The surface of AdaA covered by this 94-residue minibinder was mostly helical, with a few loops filling in between. It offered a patch of aliphatic side chains, several aromatic rings and a scattering of charged groups. AdaA, from Bacillales, is a bifunctional transcriptional activator and DNA repair enzyme. None of these binders was made or tested, and all structures and outcomes are computed.

Target sequence: MPDSINNGHKESHDHRISNDAEMITDEKWQAIINNDAAYNNQFFYAVKSTGIFCKPSCKSRVPKKENVCIFPNTEQALRANFRPCKRCKPTNEKMPDSEWVDLITEYIDKNFTEKLTLESLADICHGSPYHMHRTFKKIKGITLVEYIQQVRVHAAKKYLIQTNKAIGDIAICVGIANAPYFITLFKKKTGQTPARFRQMSKMEETYNGNK

Starting binder: GKEKVIEKVKDLLKAGDDEKVVVLLENAILQNELTDDEIVEVMKKVIESLTDGDELRLMEDVVGDMADGDDEAKQELFEIADEQLEKIKKAQNQ

Structure prediction before any mutation:
Amino acid sequence: MPDSINNGHKESHDHRISNDAEMITDEKWQAIINNDAAYNNQFFYAVKSTGIFCKPSCKSRVPKKENVCIFPNTEQALRANFRPCKRCKPTNEKMPDSEWVDLITEYIDKNFTEKLTLESLADICHGSPYHMHRTFKKIKGITLVEYIQQVRVHAAKKYLIQTNKAIGDIAICVGIANAPYFITLFKKKTGQTPARFRQMSKMEETYNGNK
Amino acid sequence: GKEKVIEKVKDLLKAGDDEKVVVLLENAILQNELTDDEIVEVMKKVIESLTDGDELRLMEDVVGDMADGDDEAKQELFEIADEQLEKIKKAQNQ
């Protein structure tokens, strides 16, 4: 195999593939085009043009056969600088320390009213925003943004029941300084607009008080 | 709004930066700039506008990385991607 490297170009894909890839057999090619999960334990295929590797059962686009190389395990695909497909998820990613996910969770619980970005939160764990996103989702079962939304809506319910604050002021209090966005989010999470949620709570109090 | 985000996503896909697309879209939700439903619309419009199979493949990874709690929306987006791939294949065979 040629050992060439394109010195004037940032494309170094070919030299990293050279000796770890296997030739594709007709059997393995049929497994790929048929999405045959029986082969998920036997090999992985990588697409040279995208740099992504997949399980045979992956339902993503079937690549051109000429762009496919075969690896017997995920370690060899990773060593060849292919990355795992996010649709079929062919790797068991290394489990991150659950303790720093707890740290991020605790920080959110105390600071959800502040302006938060994936970047500012990643700084707390000394990681990248994408790594934090992936790891949080893997450990918690929901995205970090979904978690923050839940915390903010929960806090908004308390304000709606316990105070007479205007809906727009509650939005600000819970860290959602966009009242139309807050109304939409609240309704999505609870099934009711903030105003109706409060109205039903106050109607219940008035009705019970008249009995 | 949505148009600005769509253009940023397409630029990132051309650069191969699908991880940055995920961060961009999640931050748009977190910054209360776009709702979860509007993000699905953005992803749909991006997929339907792609004419490059590799960019489409990267966008499928983005869909897989977004919130798992809306499996129906993800399934719809993957089906749209499959349809768009057929359009790309048809255009290439002419």

Each trial made one mutation in the parent, meaning the best design up to that point.

The first trial, V22D, changed a valine in the binder's second helix that rested against target Tyr130 and His133. Predicted affinity fell sharply relative to the parent. The variant could not be placed reliably on the target, perhaps because burying a charge against those rings costs too much in lost hydration.

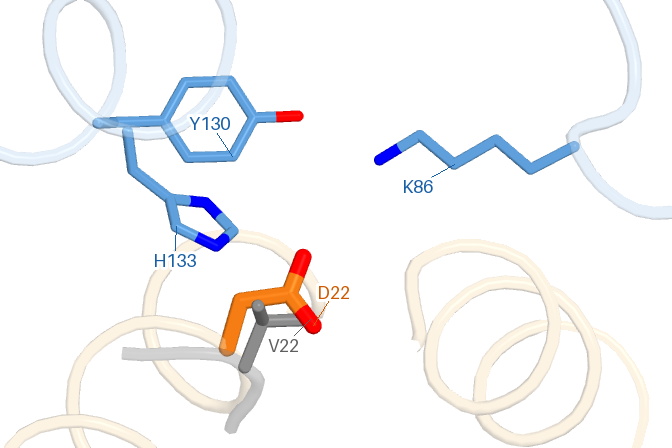
V22D, with the old side chain in gray, the new one in orange, and target Lys86, Tyr130 and His133 in blue. Dashes in these pictures mark polar contacts in a single prediction; only those that persist from model to model count as bonds in the text.

V23A shortened the neighboring valine, which touched target Leu118, Pro129 and Tyr130. This binder greatly underperformed the parent in modelled binding. Its position on the target was uncertain too, and alanine was probably too small to fill the space among those residues.

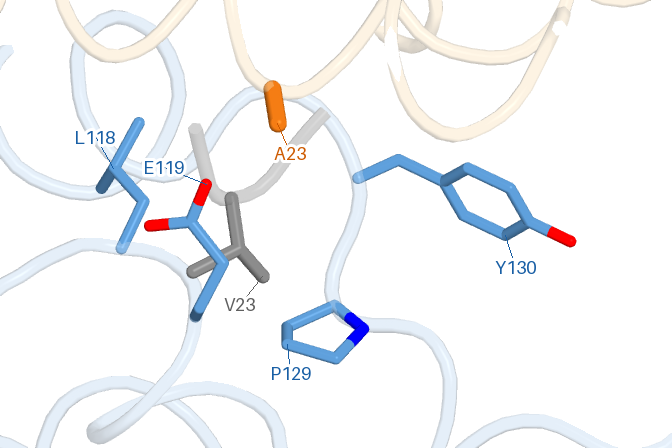
V23A with target Leu118, Glu119, Pro129 and Tyr130.

G69N added a side chain to a loop glycine that only grazed target Glu146. The predicted effect on binding was negligible, and the parent was kept. Asparagine merely brushed target Glu146 and Lys189, apparently too lightly to matter.

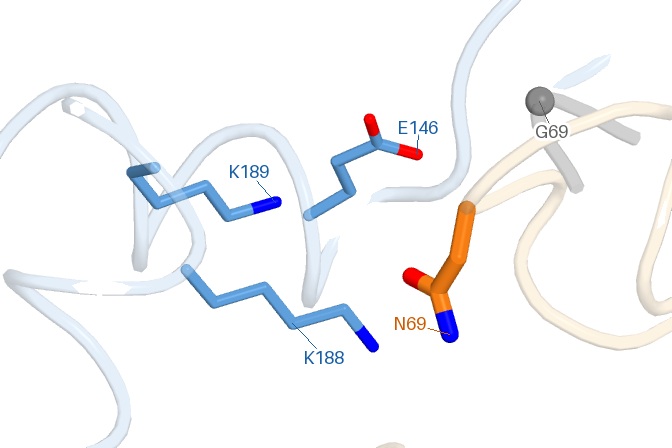
G69N near target Glu146, Lys188 and Lys189.

V22M put a longer, flexible side chain where valine met target Tyr130 and His133. Following this mutation, AdaA was expected to be bound less well than by the parent. Methionine still reached both rings, but binder Val23 lost contact with target Tyr130, suggesting that the extra length disturbed a close fit.

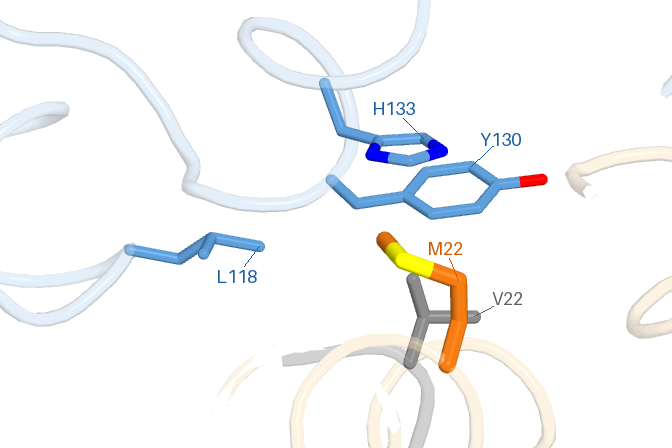
V22M with target Leu118, Tyr130 and His133.

R57F replaced an arginine in the fourth helix that had no lasting contact with the target. Binding was predicted to be comparable, so the mutation was not retained. Phenylalanine did not engage AdaA either. Binder Asp65 lost its backbone hydrogen bond to target Lys137 at no evident cost.

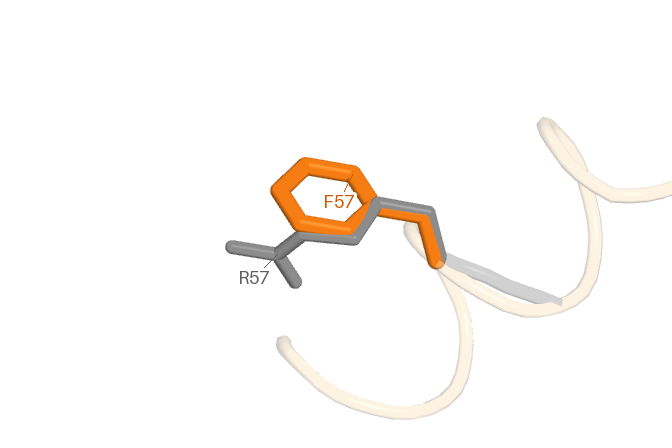
R57F, with the old binder laid onto the new pose and no target residue close enough to draw.

V22I added a single carbon to the valine lying against target Tyr130 and His133. The calculations indicated that this disfavored complex formation. Isoleucine kept those contacts, but binder Asp65 lost its packing against target Tyr130 and its backbone hydrogen bond to target His133. The bond between binder Asn32 and target Asn178 also disappeared. Even a little extra bulk seemed to unsettle the interface.

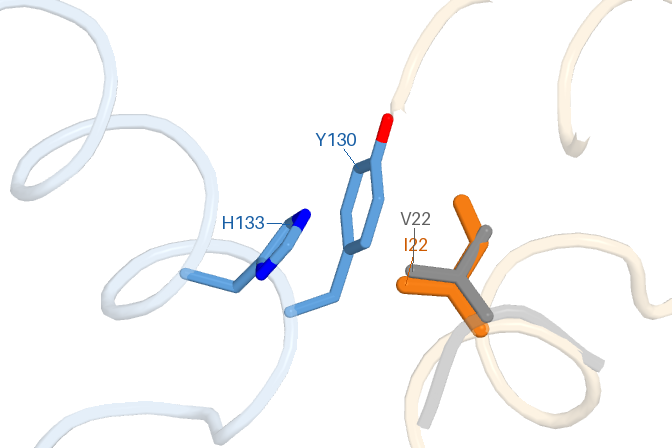
V22I beside target Tyr130 and His133.

L30I reshaped a second-helix leucine that sat among target Leu116, Thr117, Val145 and Ile148. Computed affinity dropped far below the parent's. Isoleucine traded target Thr117 for Leu118 and made a backbone hydrogen bond to target Arg152. Although contacts formed elsewhere too, binder Ile29, Gln31 and Asn32 lost their hydrogen bonds to target Tyr181, Leu116 and Asn178, respectively. Isoleucine branches closer to the backbone than leucine, which may have changed how this end of the helix was seated.

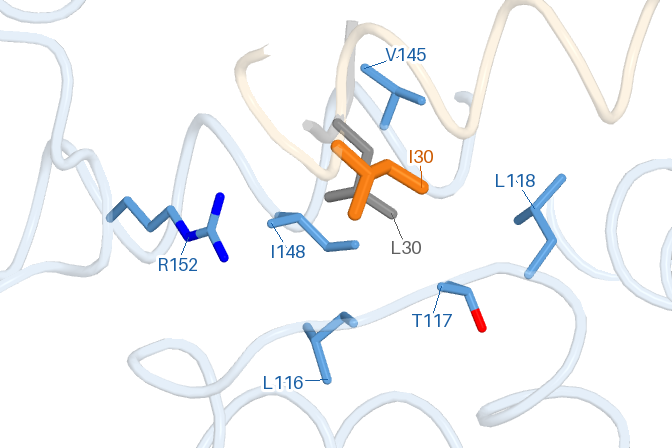
L30I among target Leu116, Thr117, Leu118, Val145, Ile148 and Arg152.

K4E reversed the charge of a first-helix lysine that made no steady contact with AdaA. The binder carrying it far outperformed the parent in predicted binding and became the new parent. The contacts did not explain this: glutamate found no partner either, and binder Asp65 lost its backbone hydrogen bond to target Lys137. A negative charge near the start of a helix can stabilize it, and long-range attraction to the target's lysines is another possibility.

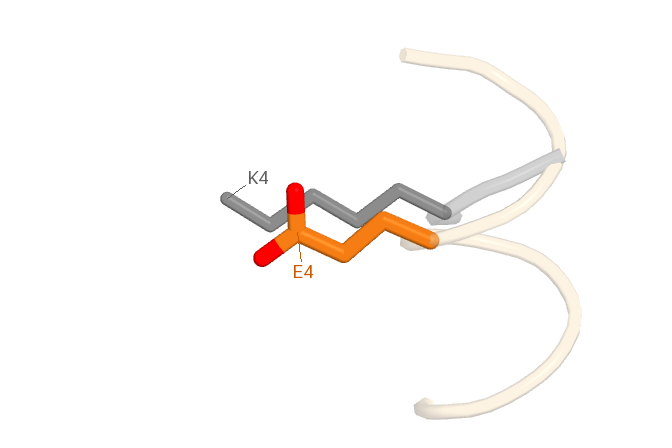
K4E, with no target residue near enough to draw.

A67I enlarged a loop alanine that lightly touched target Thr143 and Glu146. The mutation had essentially no computed effect on binding and was set aside. Isoleucine only skimmed target Lys137. Among other shifts, that lysine exchanged a backbone hydrogen bond with binder Met66 for one with Asp65, so gains and losses may have cancelled.

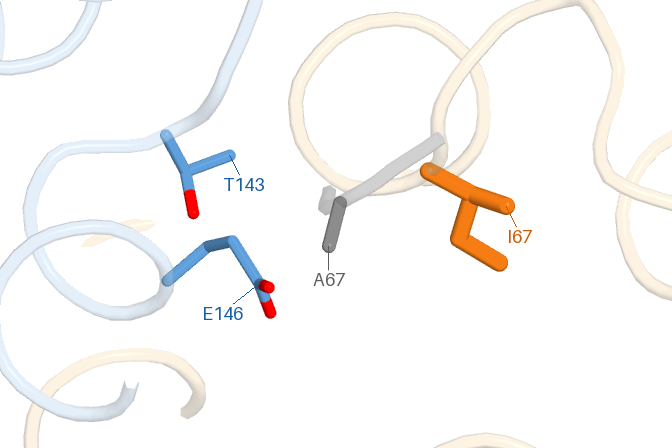
A67I near target Thr143 and Glu146.

N27V replaced a second-helix asparagine that lay against target Leu118 and hydrogen-bonded both to its backbone and to target Glu119. After this change, the target was predicted to be bound far more weakly. No dependable model of the complex emerged. Valine's side chain cannot form hydrogen bonds, so the helix probably lost a polar anchor.

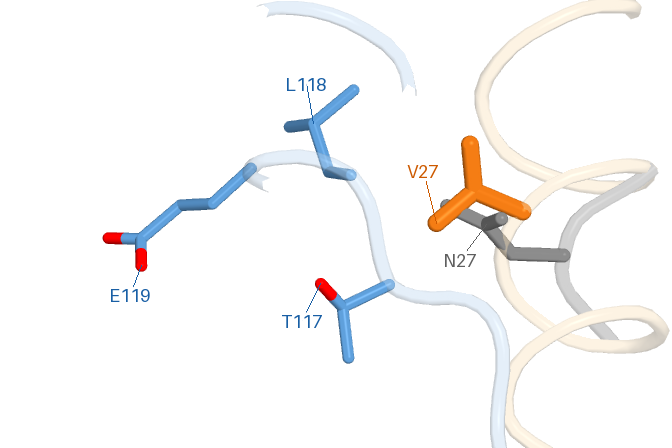
N27V with target Thr117, Leu118 and Glu119.

E19I swapped out a second-helix glutamate that leaned on target Tyr130. With isoleucine there, binding was expected to be much poorer. The new residue still touched the tyrosine, but binder Val23 no longer did. Binder Asn27 also lost its packing against target Leu118, and binder Asp68 its salt bridge to target Lys137. A stiff, branched side chain may have pushed the binder out of alignment where flexible glutamate could adapt.

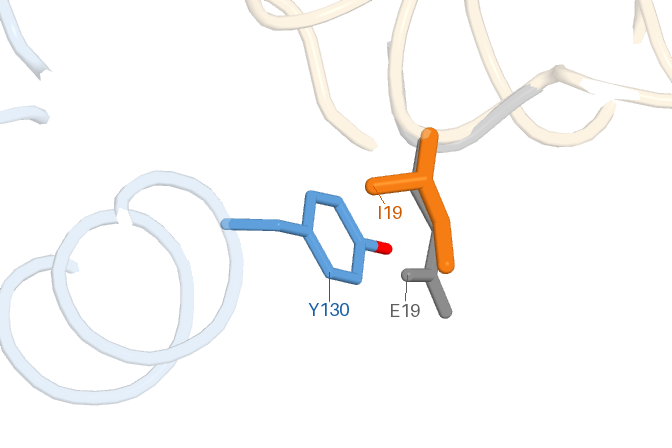
E19I beside target Tyr130.

N32G removed a side chain from the loop after the second helix, where asparagine contacted target Ile176 and Tyr181 and made a backbone hydrogen bond to target Asn178. In the calculations, this favored complex formation, and it joined K4E in the parent. Glycine kept the hydrogen bond but gave up the packing, and binder Gln31 stopped resting against target Lys115. These losses did not account for the gain. Glycine tolerates backbone angles that strain other residues, so it may have eased the turn out of the helix.

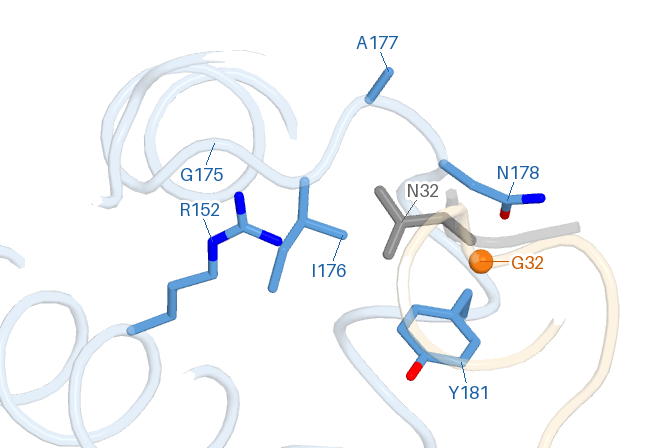
N32G with target Arg152, Gly175, Ile176, Ala177, Asn178 and Tyr181.

V22W placed tryptophan where valine contacted target Tyr130 and His133. Modelled affinity fell steeply against the new parent. Tryptophan touched both rings and reached target Leu118, but binder Val23, Glu26 and Gly64 lost contacts with target Tyr130, His133 and Lys137, respectively. As with methionine and isoleucine, the larger residue appeared to fit at its neighbors' expense.

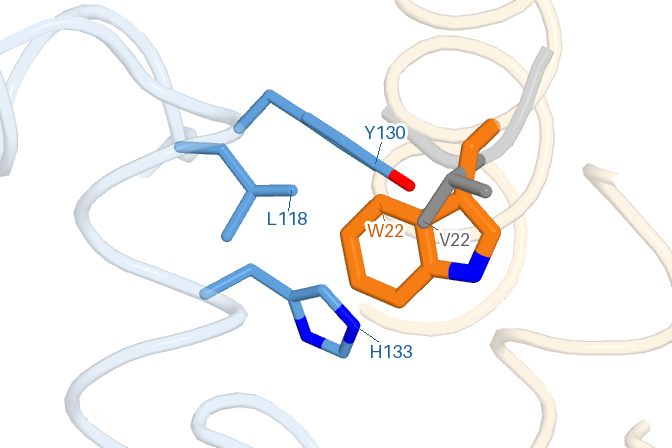
V22W with target Leu118, Tyr130 and His133.

K14E reversed the charge of another first-helix lysine with no persistent target contact. This variant roughly matched the parent in predicted binding and was not carried forward. The interface contacts were unchanged. Set beside K4E, the result suggested that the location of a charge mattered, beyond the binder's net charge.

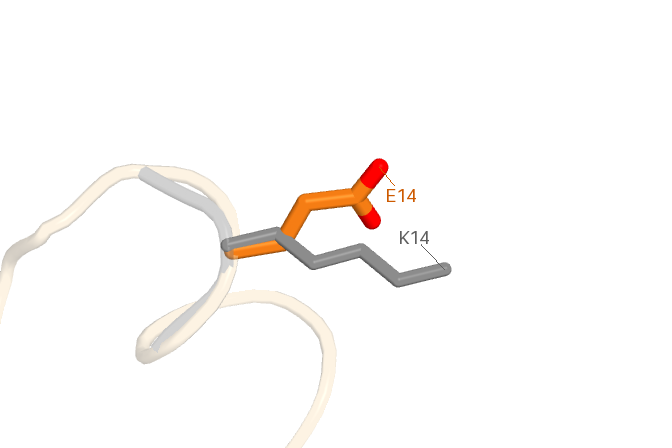
K14E, with no target residue close enough to show.

D36E lengthened a third-helix aspartate that, in this parent, was just within reach of target Gln149 and Lys188. The predicted effect was neutral, and the parent stayed. Glutamate formed a salt bridge with target Lys189, while binder Ala67 lost contact with target Glu146. Surface salt bridges compete with water, so this one probably added little.

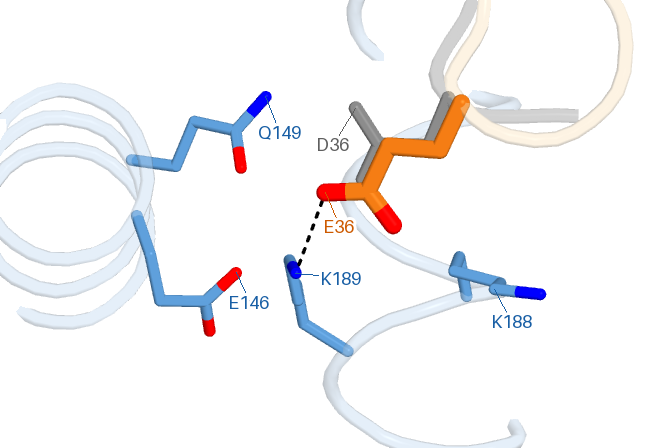
D36E near target Glu146, Gln149, Lys188 and Lys189.

The best design overall carried K4E and N32G. It was predicted to bind far better than the starting binder, with a confidently modelled interface.

Final binder: GKEEVIEKVKDLLKAGDDEKVVVLLENAILQGELTDDEIVEVMKKVIESLTDGDELRLMEDVVGDMADGDDEAKQELFEIADEQLEKIKKAQNQ

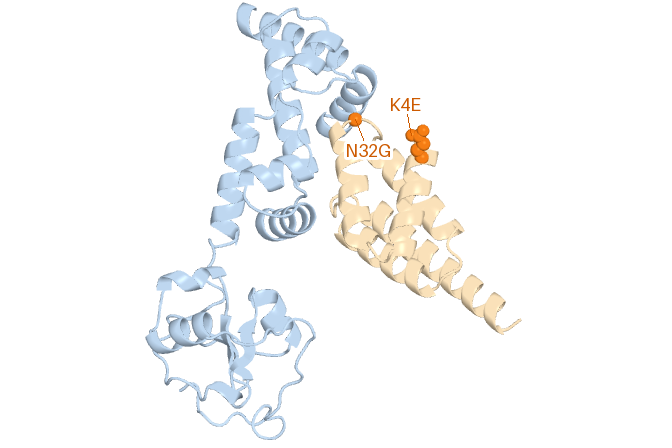
The whole final complex, with the target in pale blue, the binder in pale orange and the changes from the start, K4E and N32G, as orange spheres.

For this face of AdaA, the predictions favored an interface carried by the binder's second helix. They preferred compact valines at positions 22 and 23 around target Tyr130, Glu19 against the same ring, Asn27 hydrogen-bonding to target Leu118 and Glu119, and Leu30 in the aliphatic patch. Glycine was favored at position 32 and glutamate at position 4, though the contacts explained neither preference. Supporting contacts ran from binder Asp37 to target Lys188, and from binder residues 64 to 68 to the region around target Lys137.

The substitutions tried at binder positions 14, 36, 57, 67 and 69 made little difference. The changes to avoid, according to the predictions, were negative charge or extra bulk at 22, a smaller side chain at 23, branched hydrophobic replacements for the polar residues at 19 and 27, and branching next to the backbone at 30.